Client: The target is a recombinase-like domain-containing protein: MPPTPYLEIHQSRTHEPTPYEIRLARTLEEIFTHVGHELPDVVAGLNDRQVRTPDGEPWTERSFRDEMHRLGA

The starting antibody Fv, numbered sequentially along each chain, is: VH: QVQLVQSGAEVKKPGSSVKVSCKASGGLKRLAIMNWVRQAPGQGLEWMGGIITIVGTANYAQKFQGRVTITADKSTSTAYMELSSLRSEDTAVYYCARLLLFEYSGGFTLAVWGQGTTVTVSS VL: QSVLTQPPSASGTPGQRVTISCSGSSSNIGRGAVNWYQQLPGTAPKLLIYDNDERPSGVPDRFSGSKSGTSASLAISGLQSEDEADYYCAASDRSLGALVFGGGIKLTVL

In silico complex, binder last:
């Protein structure tokens, strides 16, 4: 049985983070803190930590930009 | 279009705190990165810190470490910046700005800015 | 002192070309993208140039950016009176872990 409140969730469908999104965001925070903010640094940091795309592939600069665009980042 | 609307001007006494809000009209996106930048009268822009809203953990400029707290409330699409132990040199306009780093390629790109909130610290 | 160095002011007349400089280091401009912000009097800053030389939608093509080594430049051709504003360069600084701005340059159109 889903625990999601009907009224809150159906207003946007963007407020419940997926486990993938949480892992990605926490990894990005770590990279920003210890590595850097430039796109090559972010991509290298994700791949070094074995965080993969939704399709299970290593990140590229292009795939990361496409995914951030999809997530509205 | 996303717009950032900030809370109104504040007049504060030294030693107190101020909490400025920043509401995103299109809602905070799943990986929104919200930043705070201030500008003292006649001075330049100064980055204070930022937050990845989904995680709720903030980064701060070293100058403000220990005095600033940046938070976000995804349910209200609002980011907050609280600055404590105010001094007269904290008199400034405080801006929220949304980082769209990954949409605008690399780097630290503040693509959307709020209108600013004037905070005046005087006795 | 600002981490990025800009001259405090510049001026030009309508129709002229003005170049605004920004000097940084290997920890910022030398390794990452430079952005430029325009701040009209009494208003919030606005993104003018991103990724060294790209213009967001709505920014006229008379604004152009470039980067060489640890320095960046903003050029404004066909100068107009509404270009009178403060201009800030900005970059991420790896050693500080922070966004850094130039001190700003006040452009006066005479």

Consultant: Every structure and every effect on binding discussed here comes from computation rather than measurement.

Client: What does heavy-chain p.Gly106Ser do?

Consultant: It is predicted to improve binding and becomes the incumbent. In CDR-H3, glycine only grazes target Glu38 and Leu39. Serine makes a backbone-to-backbone hydrogen bond with Leu39 and also bonds to target Arg65, so a small polar residue probably helps anchor this loop.

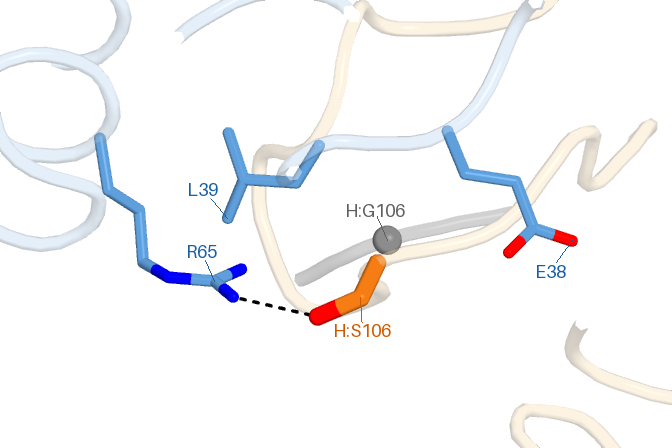
Heavy-chain p.Gly106Ser, with the old side chain in gray, the new in orange, and target Glu38, Leu39 and Arg65 in blue. In every panel, a dashed line is a polar contact in that particular model; only those that persist from model to model count as bonds in the text.

Client: And next door, heavy-chain p.Gly107Gln?

Consultant: That mutant scores below the incumbent. Glycine brushes target Glu38, whereas glutamine rests against target Phe32 and His37 and gains a backbone bond to the latter. However, heavy-chain Glu103 leaves target His69, and heavy-chain Ser105 loses its bond to target Arg65. Accommodating glutamine may unsettle the rest of the loop.

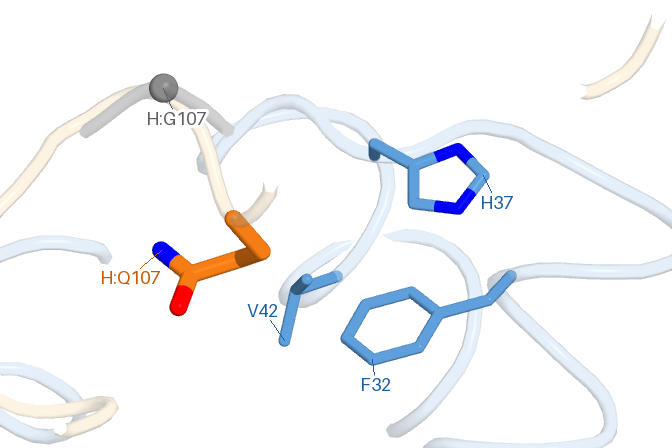
Heavy-chain p.Gly107Gln near target Phe32, His37 and Val42, with the old binder laid onto the new pose.

Client: What about heavy-chain p.Ile54Leu + p.Ser106Gly?

Consultant: Predicted affinity falls sharply. In CDR-H2, leucine touches target Pro17, Glu21 and Ala25 just as isoleucine does, while glycine gives up the bonds to target Leu39 and Arg65. Undoing the helpful serine plausibly contributes, but the leucine's share cannot be separated.

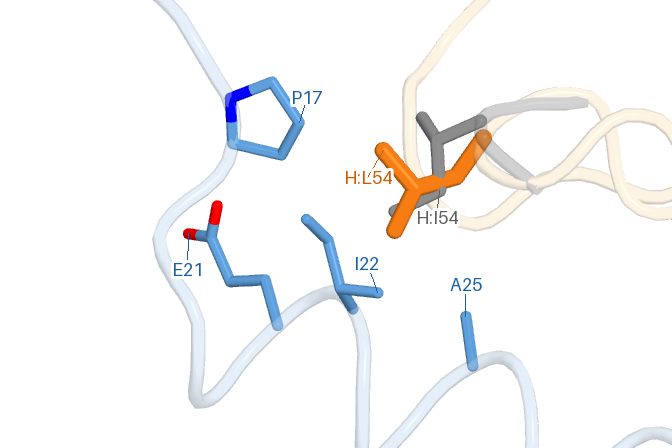
Heavy-chain p.Ile54Leu with target Pro17, Glu21, Ile22 and Ala25.

Client: How does heavy-chain p.Phe108Arg fare?

Consultant: It underperforms badly in silico. This CDR-H3 phenylalanine lies against target His37. The arginine mutant cannot be placed reliably, so its contacts are unknown, though a flexible, charged side chain may be a poor substitute for the ring.

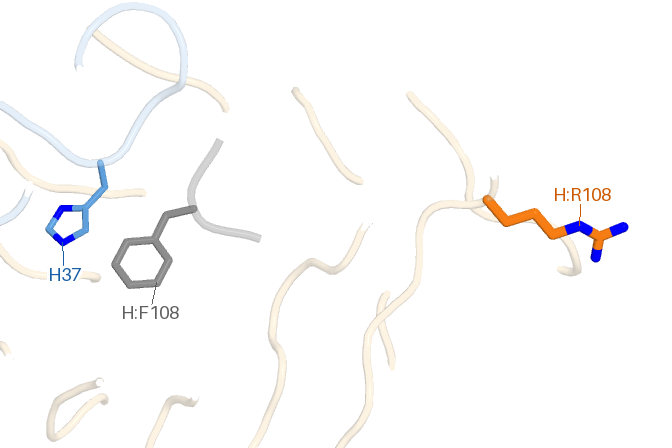
Heavy-chain p.Phe108Arg beside target His37, with the mutant laid onto the earlier design's pose.

Client: What happens with heavy-chain p.Arg30Asn?

Consultant: Predicted affinity rises, and the mutation is carried forward. In CDR-H1, arginine forms a salt bridge with target Glu21 and bonds to the backbone of target Thr14 and Glu16. Asparagine instead hydrogen-bonds to target His15 and Glu21 and nestles against Pro17. A compact amide seems to fit this junction of loop and helix well enough to outweigh the lost charge pair.

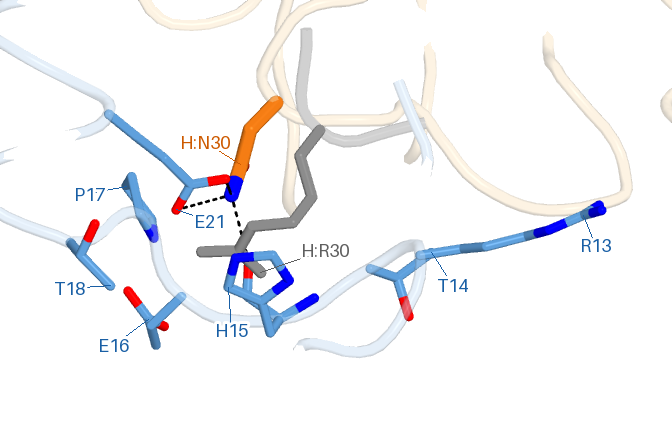
Heavy-chain p.Arg30Asn with target Thr14, His15, Glu16, Pro17 and Glu21.

Client: And heavy-chain p.Ile54Leu + p.Ser105Thr?

Consultant: The pair scores far below the incumbent. Leucine again keeps isoleucine's partners. In CDR-H3, threonine touches target Arg65 but lacks serine's backbone bond to it, and heavy-chain Asn30 and Lys74 lose their bonds to the target His15 backbone. Both mutants containing Leu54 do poorly, which casts suspicion on it without isolating it.

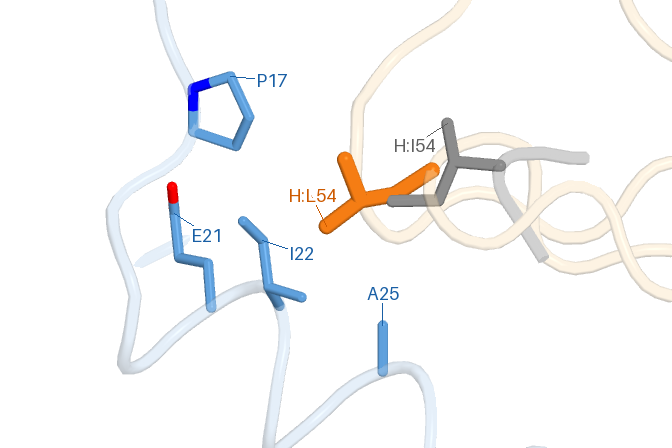
Heavy-chain p.Ile54Leu among target Pro17, Glu21, Ile22 and Ala25.

Client: What of heavy-chain p.Gly27Arg + p.Glu103Ser?

Consultant: Together they are predicted to impair binding severely. Position 27, in CDR-H1, has no stable target contact either way. In CDR-H3, glutamate touches target His69 and Ala73, while serine touches Met68 and His69 and bonds to the latter through its backbone. Heavy-chain Phe102 loses its bond to target Arg65, among other losses, but neither mutation can be blamed alone.

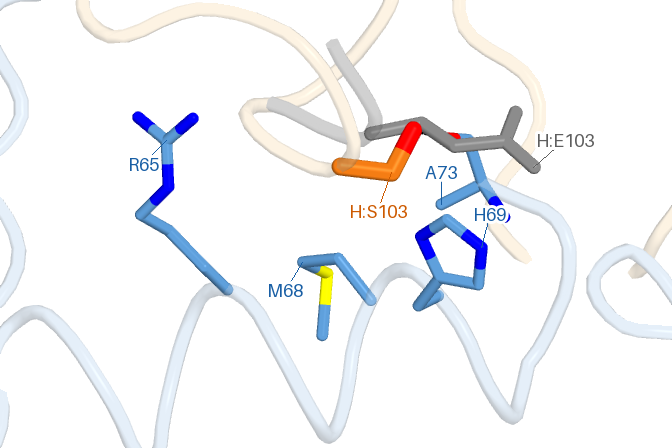
Heavy-chain p.Glu103Ser with target Arg65, Met68, His69 and Ala73.

Client: How about heavy-chain p.Asn30His?

Consultant: Predicted affinity falls steeply. Asparagine's hydrogen bonds to target His15 and Glu21 disappear, and histidine finds no lasting partner. Polarity alone appears insufficient, perhaps because the ring cannot reproduce the amide's geometry.

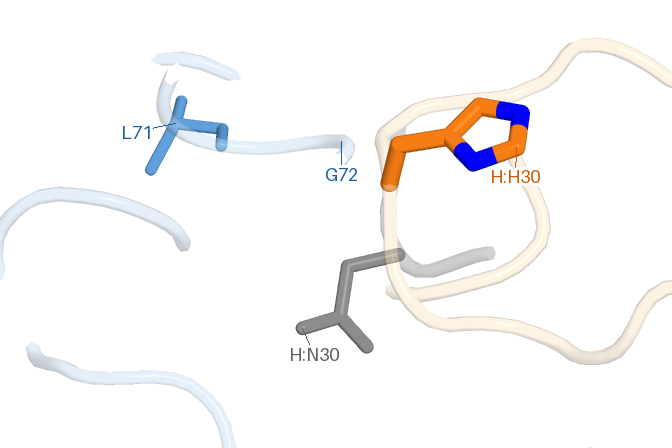
Heavy-chain p.Asn30His with target Leu71 and Gly72, the old binder laid onto the new pose.

Client: What does light-chain p.Gly32Ser do?

Consultant: It underperforms in silico. This CDR-L1 glycine skims target Glu38, and serine makes fuller contact. No interaction is visibly lost, so the contacts do not explain the decline.

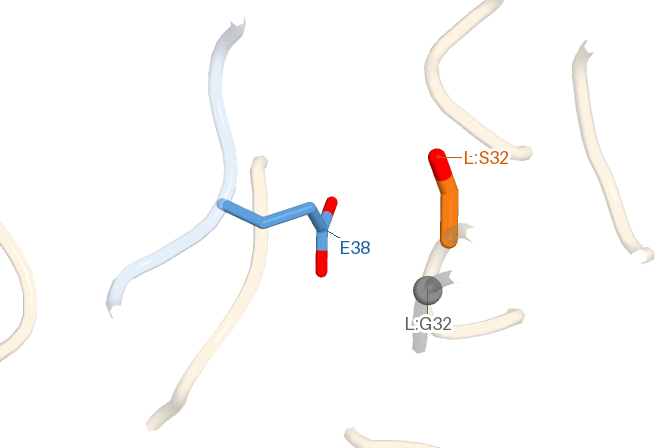
Light-chain p.Gly32Ser beside target Glu38.

Client: And heavy-chain p.Phe102Tyr?

Consultant: It scores about level with the incumbent, which stays. Phenylalanine sits against target Glu38, Leu39, Val42 and Phe64, with a backbone bond to Arg65. With tyrosine the pose shifts, the ring meets target Leu71 and Gly72, and heavy-chain Asn30 loses target Glu21. Similar outcomes can hide different modelled interfaces.

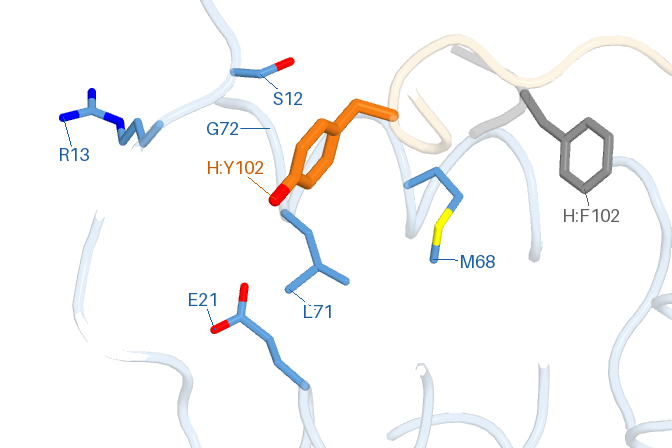
Heavy-chain p.Phe102Tyr near target Met68, Leu71 and Gly72, with the old binder laid onto the new pose.

Client: What about light-chain p.Gly32Ala?

Consultant: Predicted affinity is essentially unchanged, so glycine remains. Alanine leans more fully on target Glu38, while light-chain Arg94 trades a salt bridge with target Asp41 for a bond to the target Val35 backbone. These changes may offset one another.

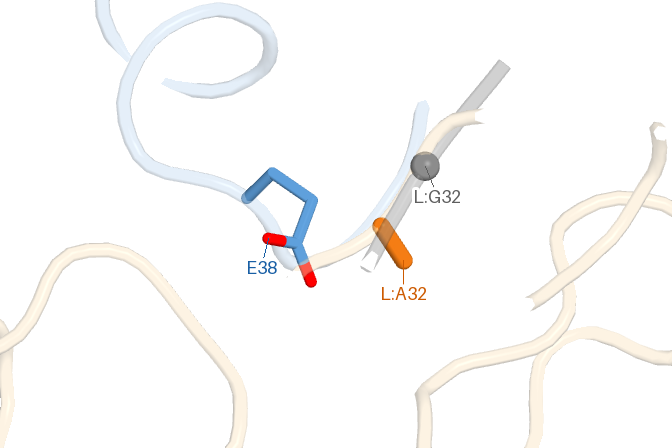
Light-chain p.Gly32Ala beside target Glu38.

Client: How does heavy-chain p.Phe108Thr compare?

Consultant: It scores far below the incumbent. Threonine still reaches target His37, but heavy-chain Phe102 exchanges target Glu38, Leu39 and Val42 for Met68. Taken with the arginine mutant, this suggests that the large ring at 108 both covers His37 and supports the loop's shape.

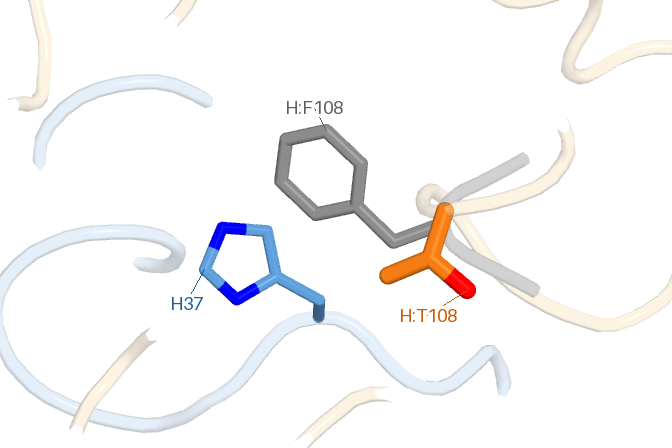
Heavy-chain p.Phe108Thr beside target His37.

Client: And heavy-chain p.Ile52Phe?

Consultant: This one is predicted to impair binding. The CDR-H2 isoleucine spans Ala25, Leu28, Glu29 and Phe32 along a target helix. Phenylalanine retains only Ala25 and Leu28, and heavy-chain Asn30 loses its hold on target Glu21. The branched aliphatic shape probably follows the helix better than a bulky flat ring.

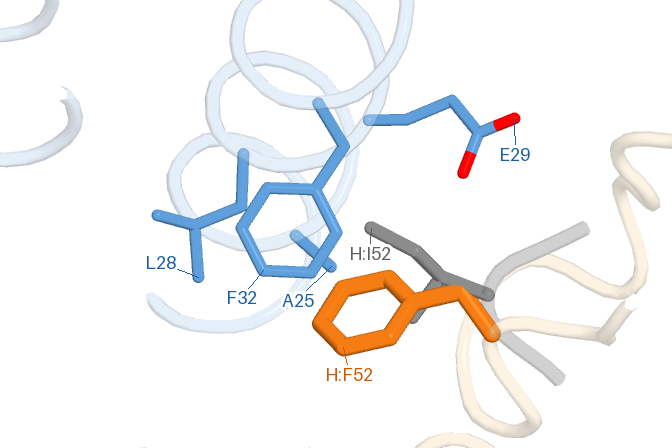
Heavy-chain p.Ile52Phe with target Ala25, Leu28, Glu29 and Phe32.

Client: What comes of heavy-chain p.Lys29Ser + light-chain p.Ala33Ser?

Consultant: The mutant outperforms the incumbent in silico and replaces it. In CDR-H1, lysine touches target Gly72 and Arg13, putting two positive charges close together. Serine removes that pairing and bonds to the Gly72 backbone. In CDR-L1, serine keeps alanine's backbone bond to target Glu38 and adds one from its hydroxyl. Relieved repulsion and new bonding could both help, but neither mutation is assessed alone.

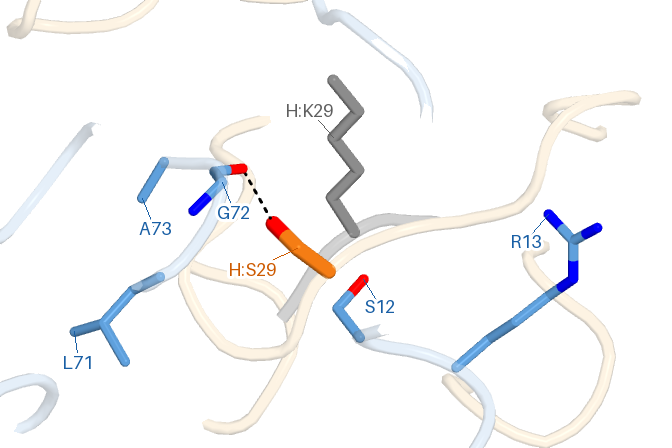
Heavy-chain p.Lys29Ser with target Ser12, Arg13, Leu71, Gly72 and Ala73.

Client: What about heavy-chain p.Asn30Arg in this background?

Consultant: Predicted affinity falls a long way. Arginine restores the salt bridge with target Glu21 and makes a backbone bond with target Leu71, but gives up His15 and Pro17. The pose shifts, and heavy-chain Ile52 and Ile54 lose part of their contact with the target helix. The long side chain may fit only at its neighbours' expense.

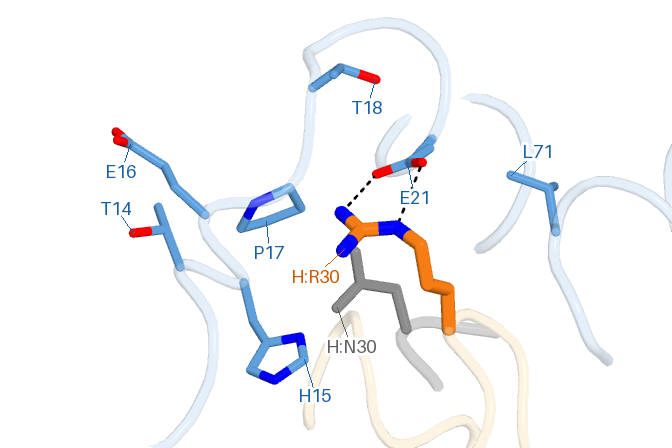
Heavy-chain p.Asn30Arg with target His15, Pro17, Glu21 and Leu71.

Client: And light-chain p.Gly32Ser, now beside Ser33?

Consultant: It scores about the same as the incumbent and is not kept. Serine again turns a glancing touch on target Glu38 into closer contact. Its earlier penalty does not recur, so the effect may depend on the surrounding sequence.

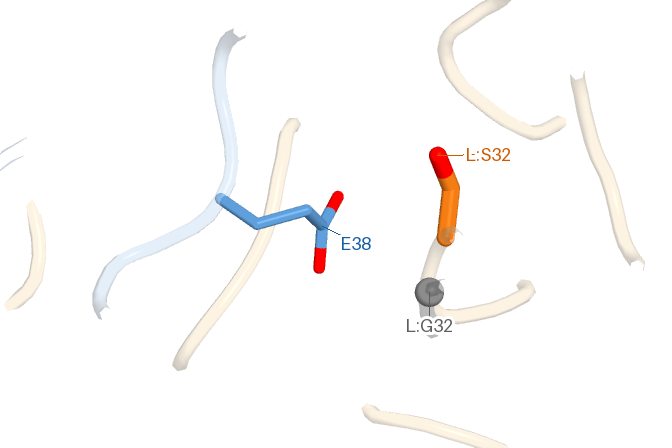
Light-chain p.Gly32Ser next to target Glu38.

Client: Which design is best overall?

Consultant: The one carrying heavy-chain p.Lys29Ser + p.Arg30Asn + p.Gly106Ser and light-chain p.Ala33Ser. It scores far above the start, with a confidently predicted interface. Its sequence is: VH: QVQLVQSGAEVKKPGSSVKVSCKASGGLSNLAIMNWVRQAPGQGLEWMGGIITIVGTANYAQKFQGRVTITADKSTSTAYMELSSLRSEDTAVYYCARLLLFEYSSGFTLAVWGQGTTVTVSS VL: QSVLTQPPSASGTPGQRVTISCSGSSSNIGRGSVNWYQQLPGTAPKLLIYDNDERPSGVPDRFSGSKSGTSASLAISGLQSEDEADYYCAASDRSLGALVFGGGIKLTVL

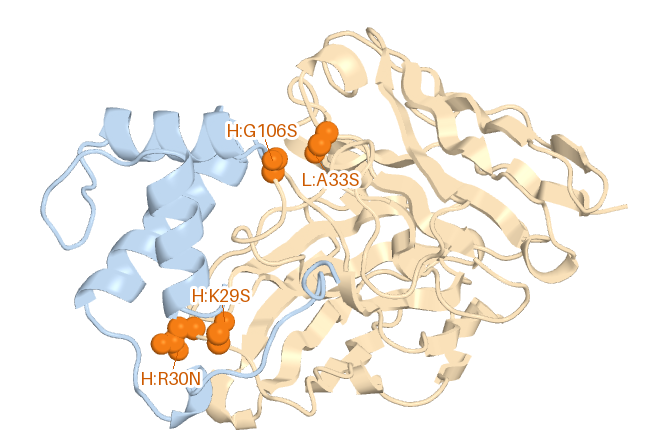
The whole final complex, with the target pale blue, the binder pale orange and side chains that differ from the start as orange spheres.

Client: So what does this target want from a binder?

Consultant: The predictions favor a hydrophobic centre. Heavy-chain Leu31, Ile52, Ile54 and Val55 lay aliphatic side chains along the target helix around Ala25. Heavy-chain Phe102 meets target Phe32, Phe64 and Met68, and heavy-chain Phe108 covers target Phe32 and His37.

Around that centre, they favor small hydrogen-bonding residues: heavy-chain Asn30 for target His15 and Glu21, and heavy-chain Ser106 for target Leu39 and Arg65. Heavy-chain Ser29 and light-chain Ser33, facing target Gly72 and Glu38 respectively, are supported as a pair.

On the heavy chain, they argue against arginine or histidine at 30, extra bulk at 52 or 107, giving up the ring at 108 and, less certainly, leucine at 54. Enlarging light-chain Gly32 brings no predicted gain. An added contact deserves judging alongside whatever it displaces elsewhere in the interface.